Client: The target is the PpiC domain of the chaperone SurA from Xylella fastidiosa.

Target sequence: ATEYHARHILVRITEKQKEAEAKAKIDTLRARIAGGADFQTVARESSEDANNSNQGGDLGWFPSDAFGADFGNHVKALADGNVSEPFRSAAGWHIVQRLG

Starting minibinder: SLRRRVREYFEEALRRPGFKELPPQYVAVTILNRAYIRSRRRGDERAARYLRRLMRKVFRQRFKDLEEAKRFVLREIEEFERRRKGGGQ

This is the structural model for those sequences.
């Protein structure tokens, strides 16, 4: 069975953080990483996924479809070490870094 | 037991307010993935294969809240454990 190792940053859409604000926030975080900021540091500071933010956004190894086919496909498209452009899911806006 | 460990993971999540605004199926799958990784490390391939299938099933569901997701998951795991033990009856 196909598995990936990845870390991610989530920005949620809530009553106080609407679609446009969430998109602007994830875009800002993506630009910081593109500018050289450490992904794990940005995740600890800013990711809204309480499951893993304190661990640098680490999801561990997971079956390719554990978080849905779309999330898995974004990871599949990355070479190891690479960081995705922001993408939307039911949970909010993500950026993901493939580790394996 | 697998059921008791997964129950403990859910109870930990329910005590933390940050999980309230995440979709319940995402939280449940994250919990199940912790159990999946553990089953893999311990060589329990039967549990690992089962948990992989359960994660797919859970992700496709909509739950009212994390309590409902917990009840669903624990019922599924109880049935798995019963079948795994019941082969000796």
């Amino acid at each position: 069975a196909t598995e990936y190792h990845a870390r991610h940053i989530l920005v949620r859409i809530t009553e106080k953080q609407k679609e446009a604000e969430a998109k602007a926030k994830i875009d800002t975080l993506r630009a910081r990483i593109a500018g050289g900021a450490d992904f794990q540091t940005v995740a600890r500071e800013s990711s809204e996924d309480a499951n893993n933010s304190n661990q640098g956004g680490d999801l561990g190894w997971f079956p390719s479809d554990a978080f849905g086919a779309d999330f898995g496909n974004h990871v599949k498209a990355l070479a190891d070490g690479n960081v995705s452009e922001p993408f939307r899911s039911a949970a909010g806006w993500h950026i993901v870094q493939r580790l394996g | 037991s697998l059921r008791r460990r997964v129950r403990e993971y859910f109870e930990e999540a329910l005590r933390r307010p940050g999980f309230k605004e995440l979709p319940p199926q995402y939280v449940a799958v994250t919990i199940l993935n912790r159990a999946y990784i553990r089953s893999r490390r311990r060589g329990d391939e039967r549990a690992a294969r089962y948990l992989r299938r359960l994660m797919r099933k859970v992700f496709r569901q909509r739950f009212k809240d994390l309590e409902e997701a917990k009840r669903f998951v624990l019922r599924e795991i109880e049935e798995f454990e019963r079948r795994r033990k019941g082969g000796g009856q």

Consultant: All structures and mutation effects here come from computational predictions, not measurements.

Client: The first mutant combines V29->S and N33->S in the binder's second helix. What happens?

Consultant: V29 rests against the target's A66 and F67, while N33 hydrogen-bonds to its W61 backbone and touches F62. With both replaced, predicted affinity rises, and this becomes the current lead. The binder shifts, with S29 bonding to the backbone of target A66 and S33 to that of L59. Binder T30 and R34 also gain hydrogen bonds to target N51. Small polar side chains may let the helix sit more snugly, though this mutant cannot separate their contributions.

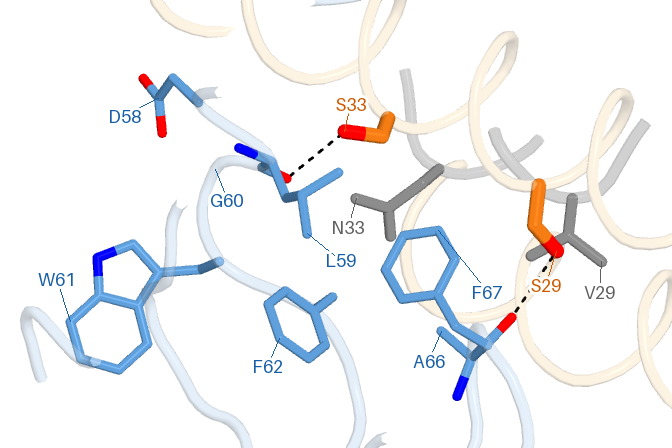
V29->S and N33->S near target L59, W61, A66 and F67, with old side chains gray, new ones orange and target residues blue. In every panel, a dashed line is a polar contact in that particular model; some don't hold up in repeat predictions, and the text doesn't count them.

Client: What about R5->E, in the first helix?

Consultant: R5 has no lasting contact with the target. Predicted affinity is essentially unchanged, so the current lead stays. Glutamate finds no partner either, which probably explains why reversing the charge matters so little.

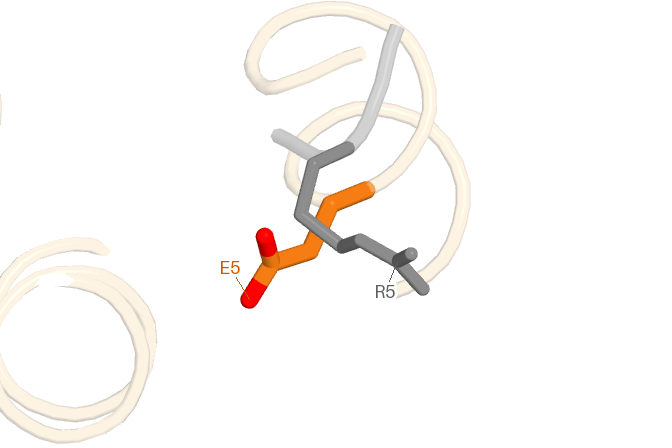
R5->E, with no target residue near enough to show.

Client: And T30->K together with R52->F?

Consultant: T30 hydrogen-bonds to target N51 and touches F67. R52, in the third helix, forms a salt bridge with target E3 and lies against W61. The pair is predicted to impair binding severely and is dropped. No reliable binding arrangement emerges. Crowding by lysine or loss of the salt bridge could be responsible, but neither is tested alone.

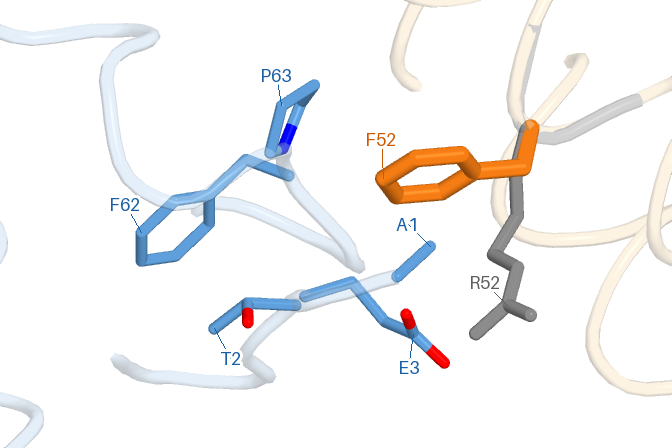
R52->F near target E3, F62 and P63, with the old binder overlaid on the new pose.

Client: Suppose T30->N is paired with S33->N?

Consultant: T30 meets target N51 and F67, and S33 bonds to the target's L59 backbone. This combination is computed to be unfavorable and is not kept. In a shifted pose, N30 bonds to target Q55 and the N51 backbone, and N33 to D58, while the binder's loop loses contacts with target R12 and A50. The new hydrogen bonds apparently do not make up for the displacement.

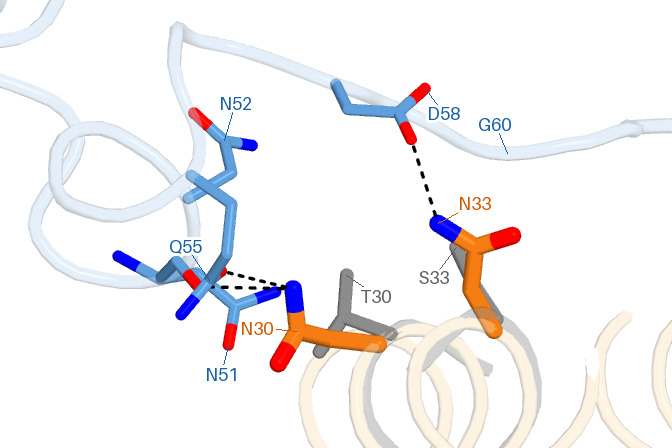
T30->N and S33->N near target N51, Q55 and D58, with the old binder overlaid on the new pose.

Client: Does S39->A make a difference?

Consultant: S39 sits in the second helix without a steady target partner. Predicted affinity holds level, and serine stays. Alanine makes no steady contact either, suggesting that the interface has little use for this hydroxyl.

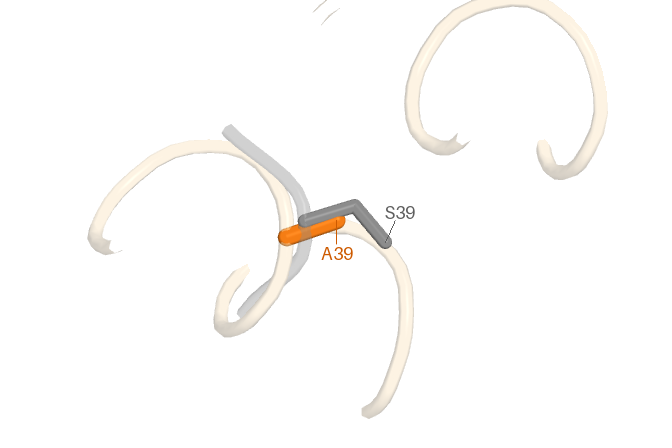
S39->A, with no target residue within drawing range.

Client: How does S29->R fare?

Consultant: S29 bonds to the backbone of target A66 and nestles against F67. Predicted affinity falls sharply, so serine is retained. The mutant has no trustworthy placement on the target. Arginine is probably too long for a space that accommodates serine or valine.

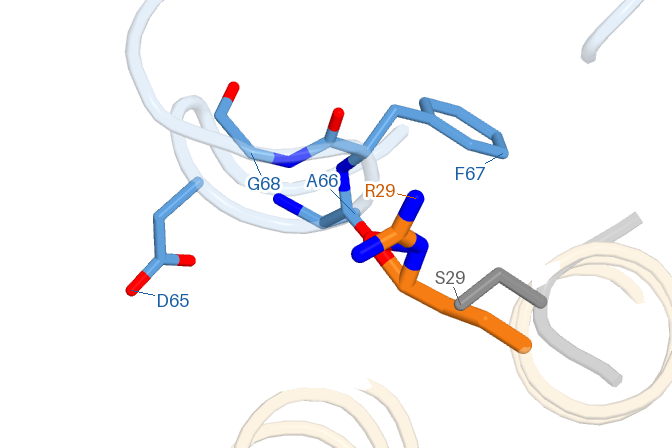
S29->R beside target D65, A66, F67 and G68.

Client: What does I31->L do?

Consultant: I31, in the second helix, only grazes target N51. The mutation is computed to be strongly unfavorable and is discarded. Leucine has no steady target contact, yet the binder shifts and its loop rearranges around target R12, A50 and N51. Direct contacts hardly explain so large an effect; isoleucine's shape may matter to the binder's own packing.

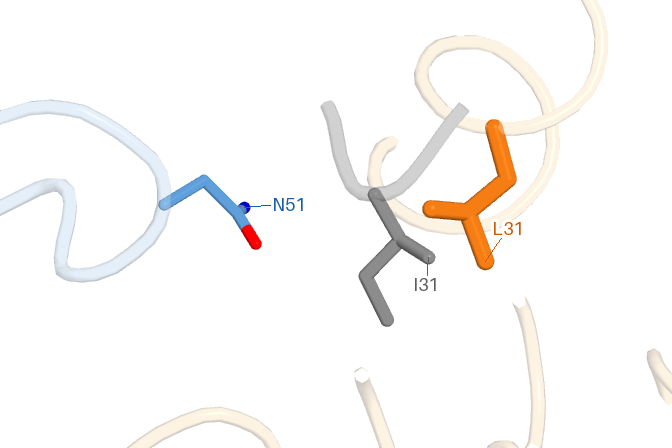
I31->L next to target N51.

Client: And R56->K, in the third helix?

Consultant: R56 makes a salt bridge with target D65 and leans on P63. Lysine is predicted to impair binding, so arginine stays. K56 still touches D65, but the salt bridge and the P63 contact are gone. Positive charge alone seems insufficient, perhaps because arginine's longer reach and broad tip serve both partners.

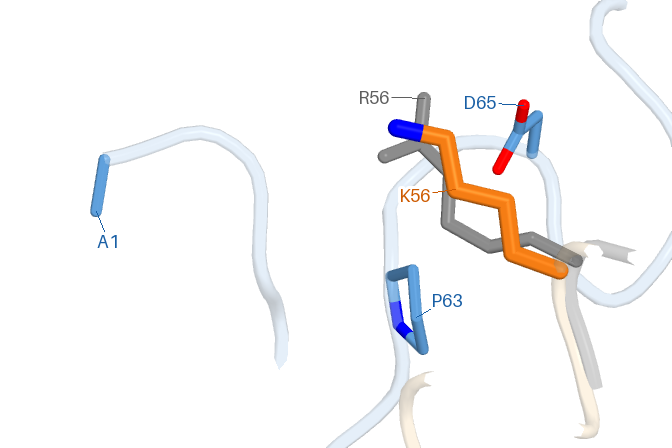
R56->K near target P63 and D65.

Client: What comes of F19->E, in the binder's loop?

Consultant: F19 lies against target A50. The mutation is computed to be favorable and joins the two serines in the current lead. E19 only brushes target R12 and N51, so close contacts do not explain the gain. A negative charge near R12 may help, and glutamate may suit a partly exposed site better than a hydrophobic ring.

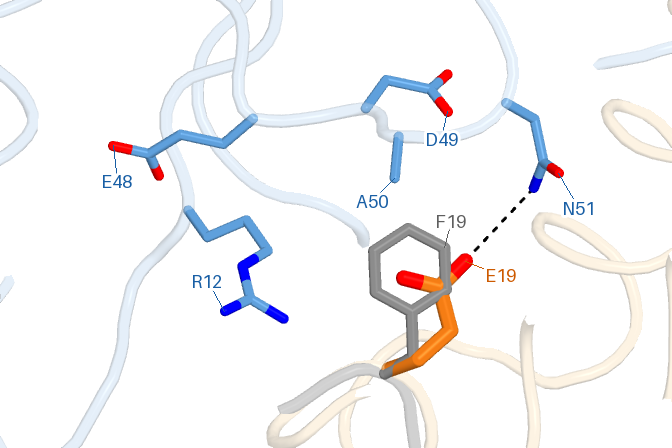
F19->E near target R12, D49, A50 and N51.

Client: How about I37->E with R52->I?

Consultant: I37 covers target D58, L59 and G60, while R52 pairs with the target's E3 and touches P63. Predicted affinity falls steeply, and neither mutation is kept. E37 bonds to the backbone of target W61, and I52 still touches E3 and P63 but cannot form a salt bridge. Lost hydrophobic packing, lost charge pairing or both could account for it.

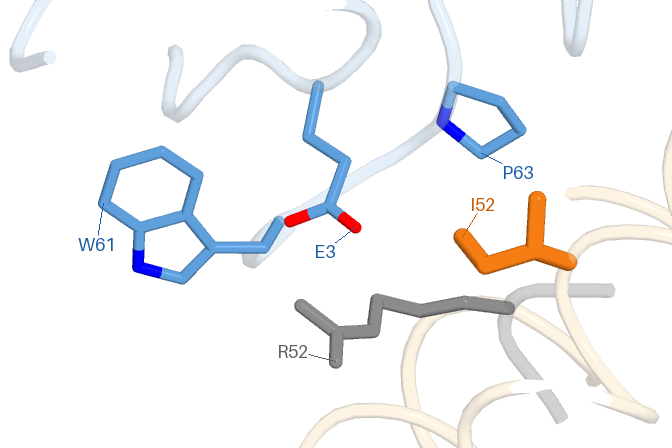
R52->I beside target E3, W61 and P63.

Client: What is the effect of Y26->H, in the second helix?

Consultant: Y26 hydrogen-bonds to target H8 and D49 and also fits against L10 and A91. Histidine is computed to be unfavorable, leaving the current lead in place. Of those partners, H26 keeps only A91. The shorter side chain probably cannot span the site as tyrosine's ring and hydroxyl do.

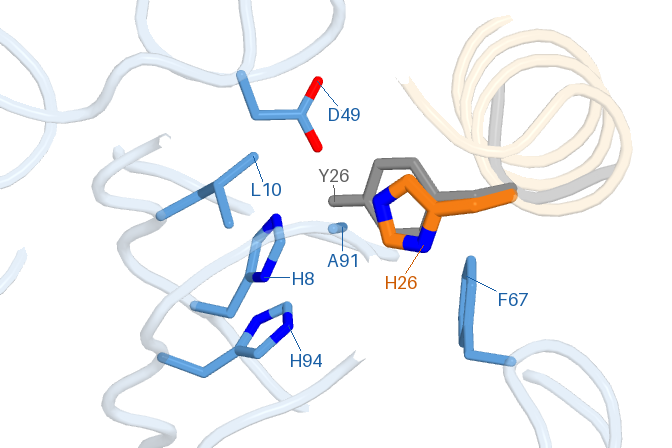
Y26->H among target H8, L10, D49 and A91.

Client: And if V27->A comes with F59->M?

Consultant: V27 makes only glancing contact with target N51, while F59, in the third helix, covers target A66, F67 and G68. There is no appreciable change in predicted affinity, and the pair is not adopted. A27 has no steady partner, and M59 settles against target D65 and A66. Methionine may be an adequate hydrophobic substitute, although the two mutations could also offset each other.

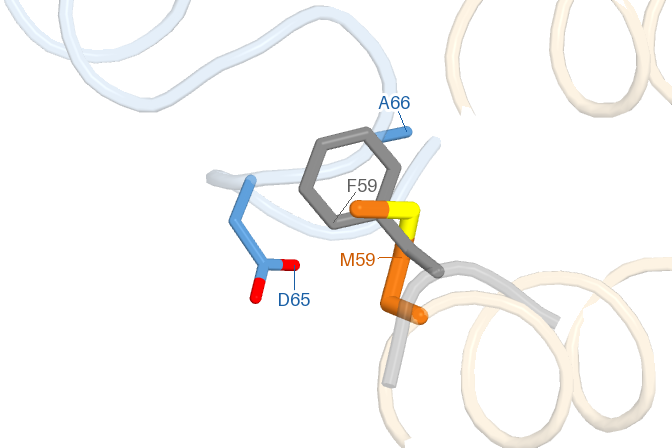
F59->M near target D65 and A66, with the old binder overlaid on the new pose.

Client: Back in the loop, what about L22->Q?

Consultant: L22 contacts target R12 and A91. Predicted affinity rises slightly, and Q22 enters the current lead. Glutamine still lies along R12 and adds a hydrogen bond to it, plausibly a better match for that polar side chain. Binder Y26 meanwhile gains contact with target F67 but loses L10 and its bond to D49, which may limit the benefit.

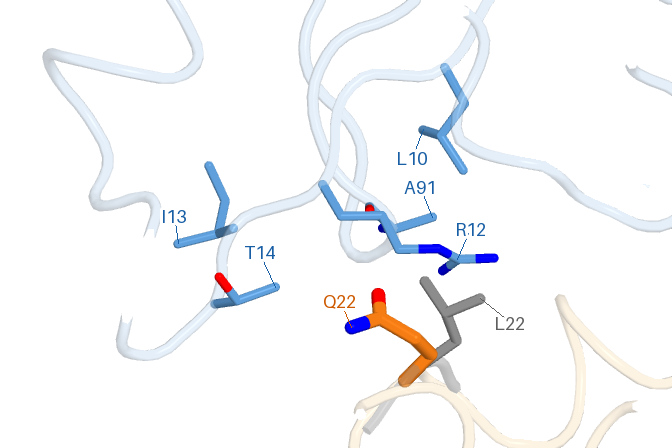
L22->Q near target R12, I13, T14 and A91.

Client: How does the binder respond to Y36->K?

Consultant: Y36, in the second helix, rests on target G60 and W61. The mutation is computed to be roughly neutral, so tyrosine remains. K36 hydrogen-bonds to the W61 backbone, while binder R60 loses its salt bridge with target D65. Gains and losses may simply balance.

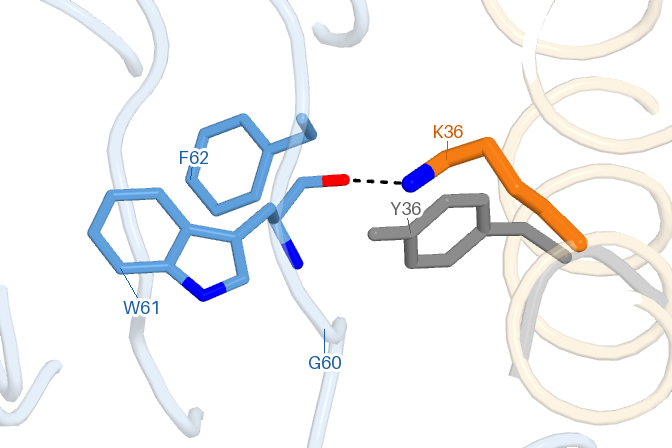
Y36->K beside target G60, W61 and F62.

Client: What happens with R16->F?

Consultant: R16, in the loop, sits against target A50. Phenylalanine is predicted to impair binding greatly and is set aside. It finds no steady contact, and binder P23 loses target A91 while Y26 loses F67 and H94. A hydrophobic ring here may reshape the loop and disturb the start of the second helix.

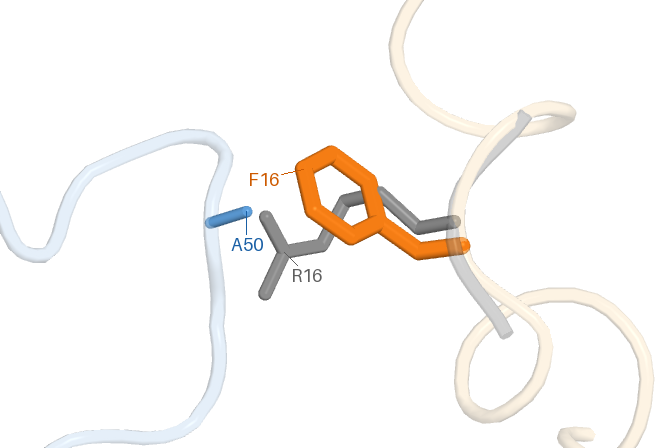
R16->F near target A50.

Client: And M55->L, in the third helix?

Consultant: M55 touches target A66. Predicted affinity falls by a wide margin, so methionine is kept. Leucine touches A66 too, so that contact does not explain the result. Elsewhere, binder Y26, T30 and R34 lose packing against target H94, F67 and N51, respectively. Branched leucine may seat the helices differently from flexible methionine.

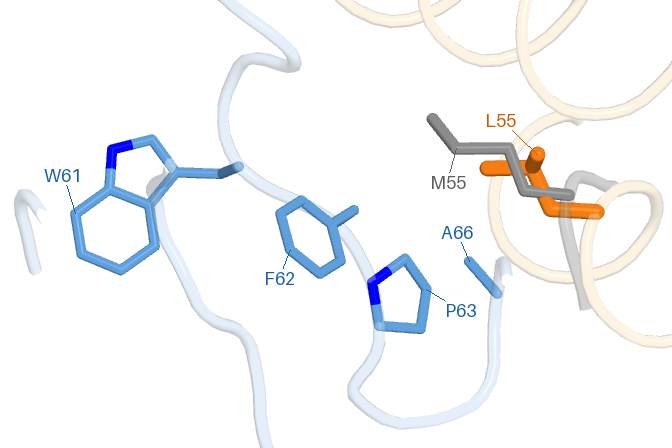
M55->L near target W61, F62, P63 and A66.

Client: What does R16->N give?

Consultant: The arginine's partner is again target A50. This mutation is computed to be unfavorable and is not carried forward. N16 scarcely reaches target R12 and A50, and binder R56 loses its salt bridge to target D65. Since both an aromatic and a small polar replacement do worse, arginine's length or charge probably matters.

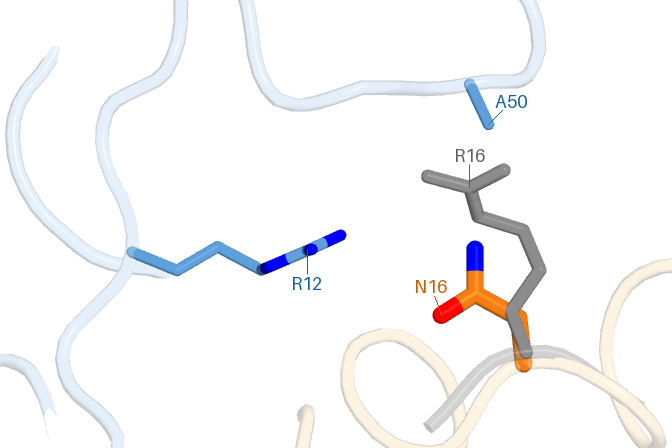
R16->N near target R12 and A50.

Client: What about S33->N on its own?

Consultant: S33 hydrogen-bonds to the backbone of target L59. Restoring the original asparagine is predicted to impair binding severely, and serine stays. N33 keeps that bond and touches target F67, but binder S29 loses its bond to the target's A66 backbone. The extra bulk may prevent both bonds from forming together. This isolates a preference for serine at 33, at least in the current lead.

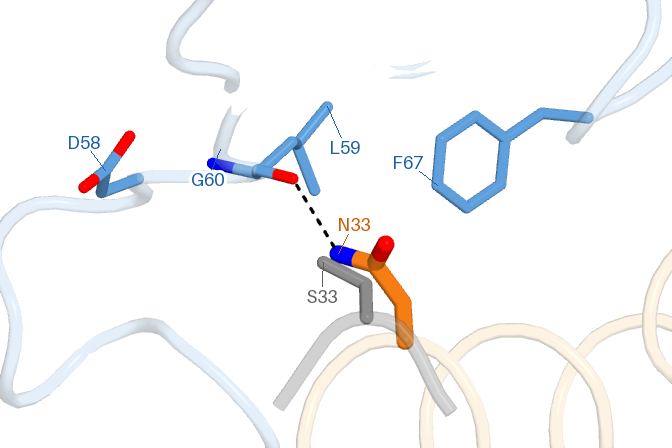
S33->N beside target D58, L59, G60 and F67.

Client: Which design comes out best overall?

Consultant: The one carrying V29->S, N33->S, F19->E and L22->Q. Its predicted affinity is far above the starting design's, and its interface is modelled with confidence. In that complex, binder E19 forms a salt bridge with target R12.

Final sequence: SLRRRVREYFEEALRRPGEKEQPPQYVASTILSRAYIRSRRRGDERAARYLRRLMRKVFRQRFKDLEEAKRFVLREIEEFERRRKGGGQ

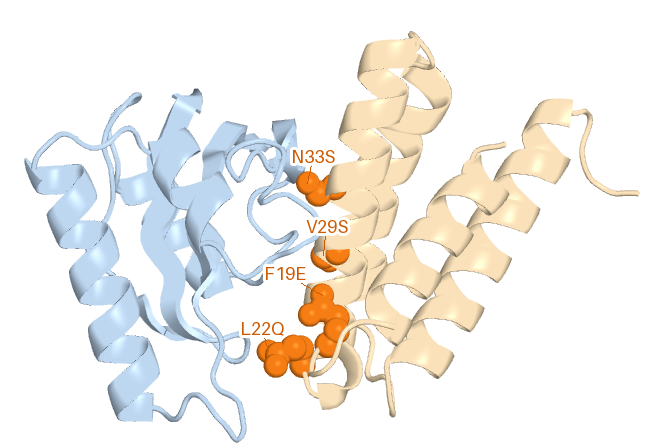
The whole final complex, with the target pale blue, the binder pale orange and side chains that differ from the start as orange spheres.

Client: So what does this target want from a binder?

Consultant: The predictions favor a closely seated second helix, with small polar side chains at 29 and 33 bonding to the target backbone at A66 and L59. They prefer tyrosine to histidine at 26, among target H8, F67, A91 and H94. Binder T30 and R34 bond to target N51, and I37 covers D58 through G60, though no mutant isolates their contributions.

On either side, the favored design complements the target's charges. Its loop offers glutamate at 19 and, for a slight gain, glutamine at 22 to target R12. Its third helix presents arginines at 52, 56 and 60 to target E3 and D65, with the clearest evidence at 56, while hydrophobic M55 and F59 cover target A66.

The predictions argue against larger side chains at 29 and 33, and against replacing R16. They also warn against assuming that similar residues are interchangeable, as I31->L, M55->L and R56->K all lower predicted affinity. Binder positions 5, 36 and 39, and 27 with 59, tolerate the mutations tried but show no predicted gain from them.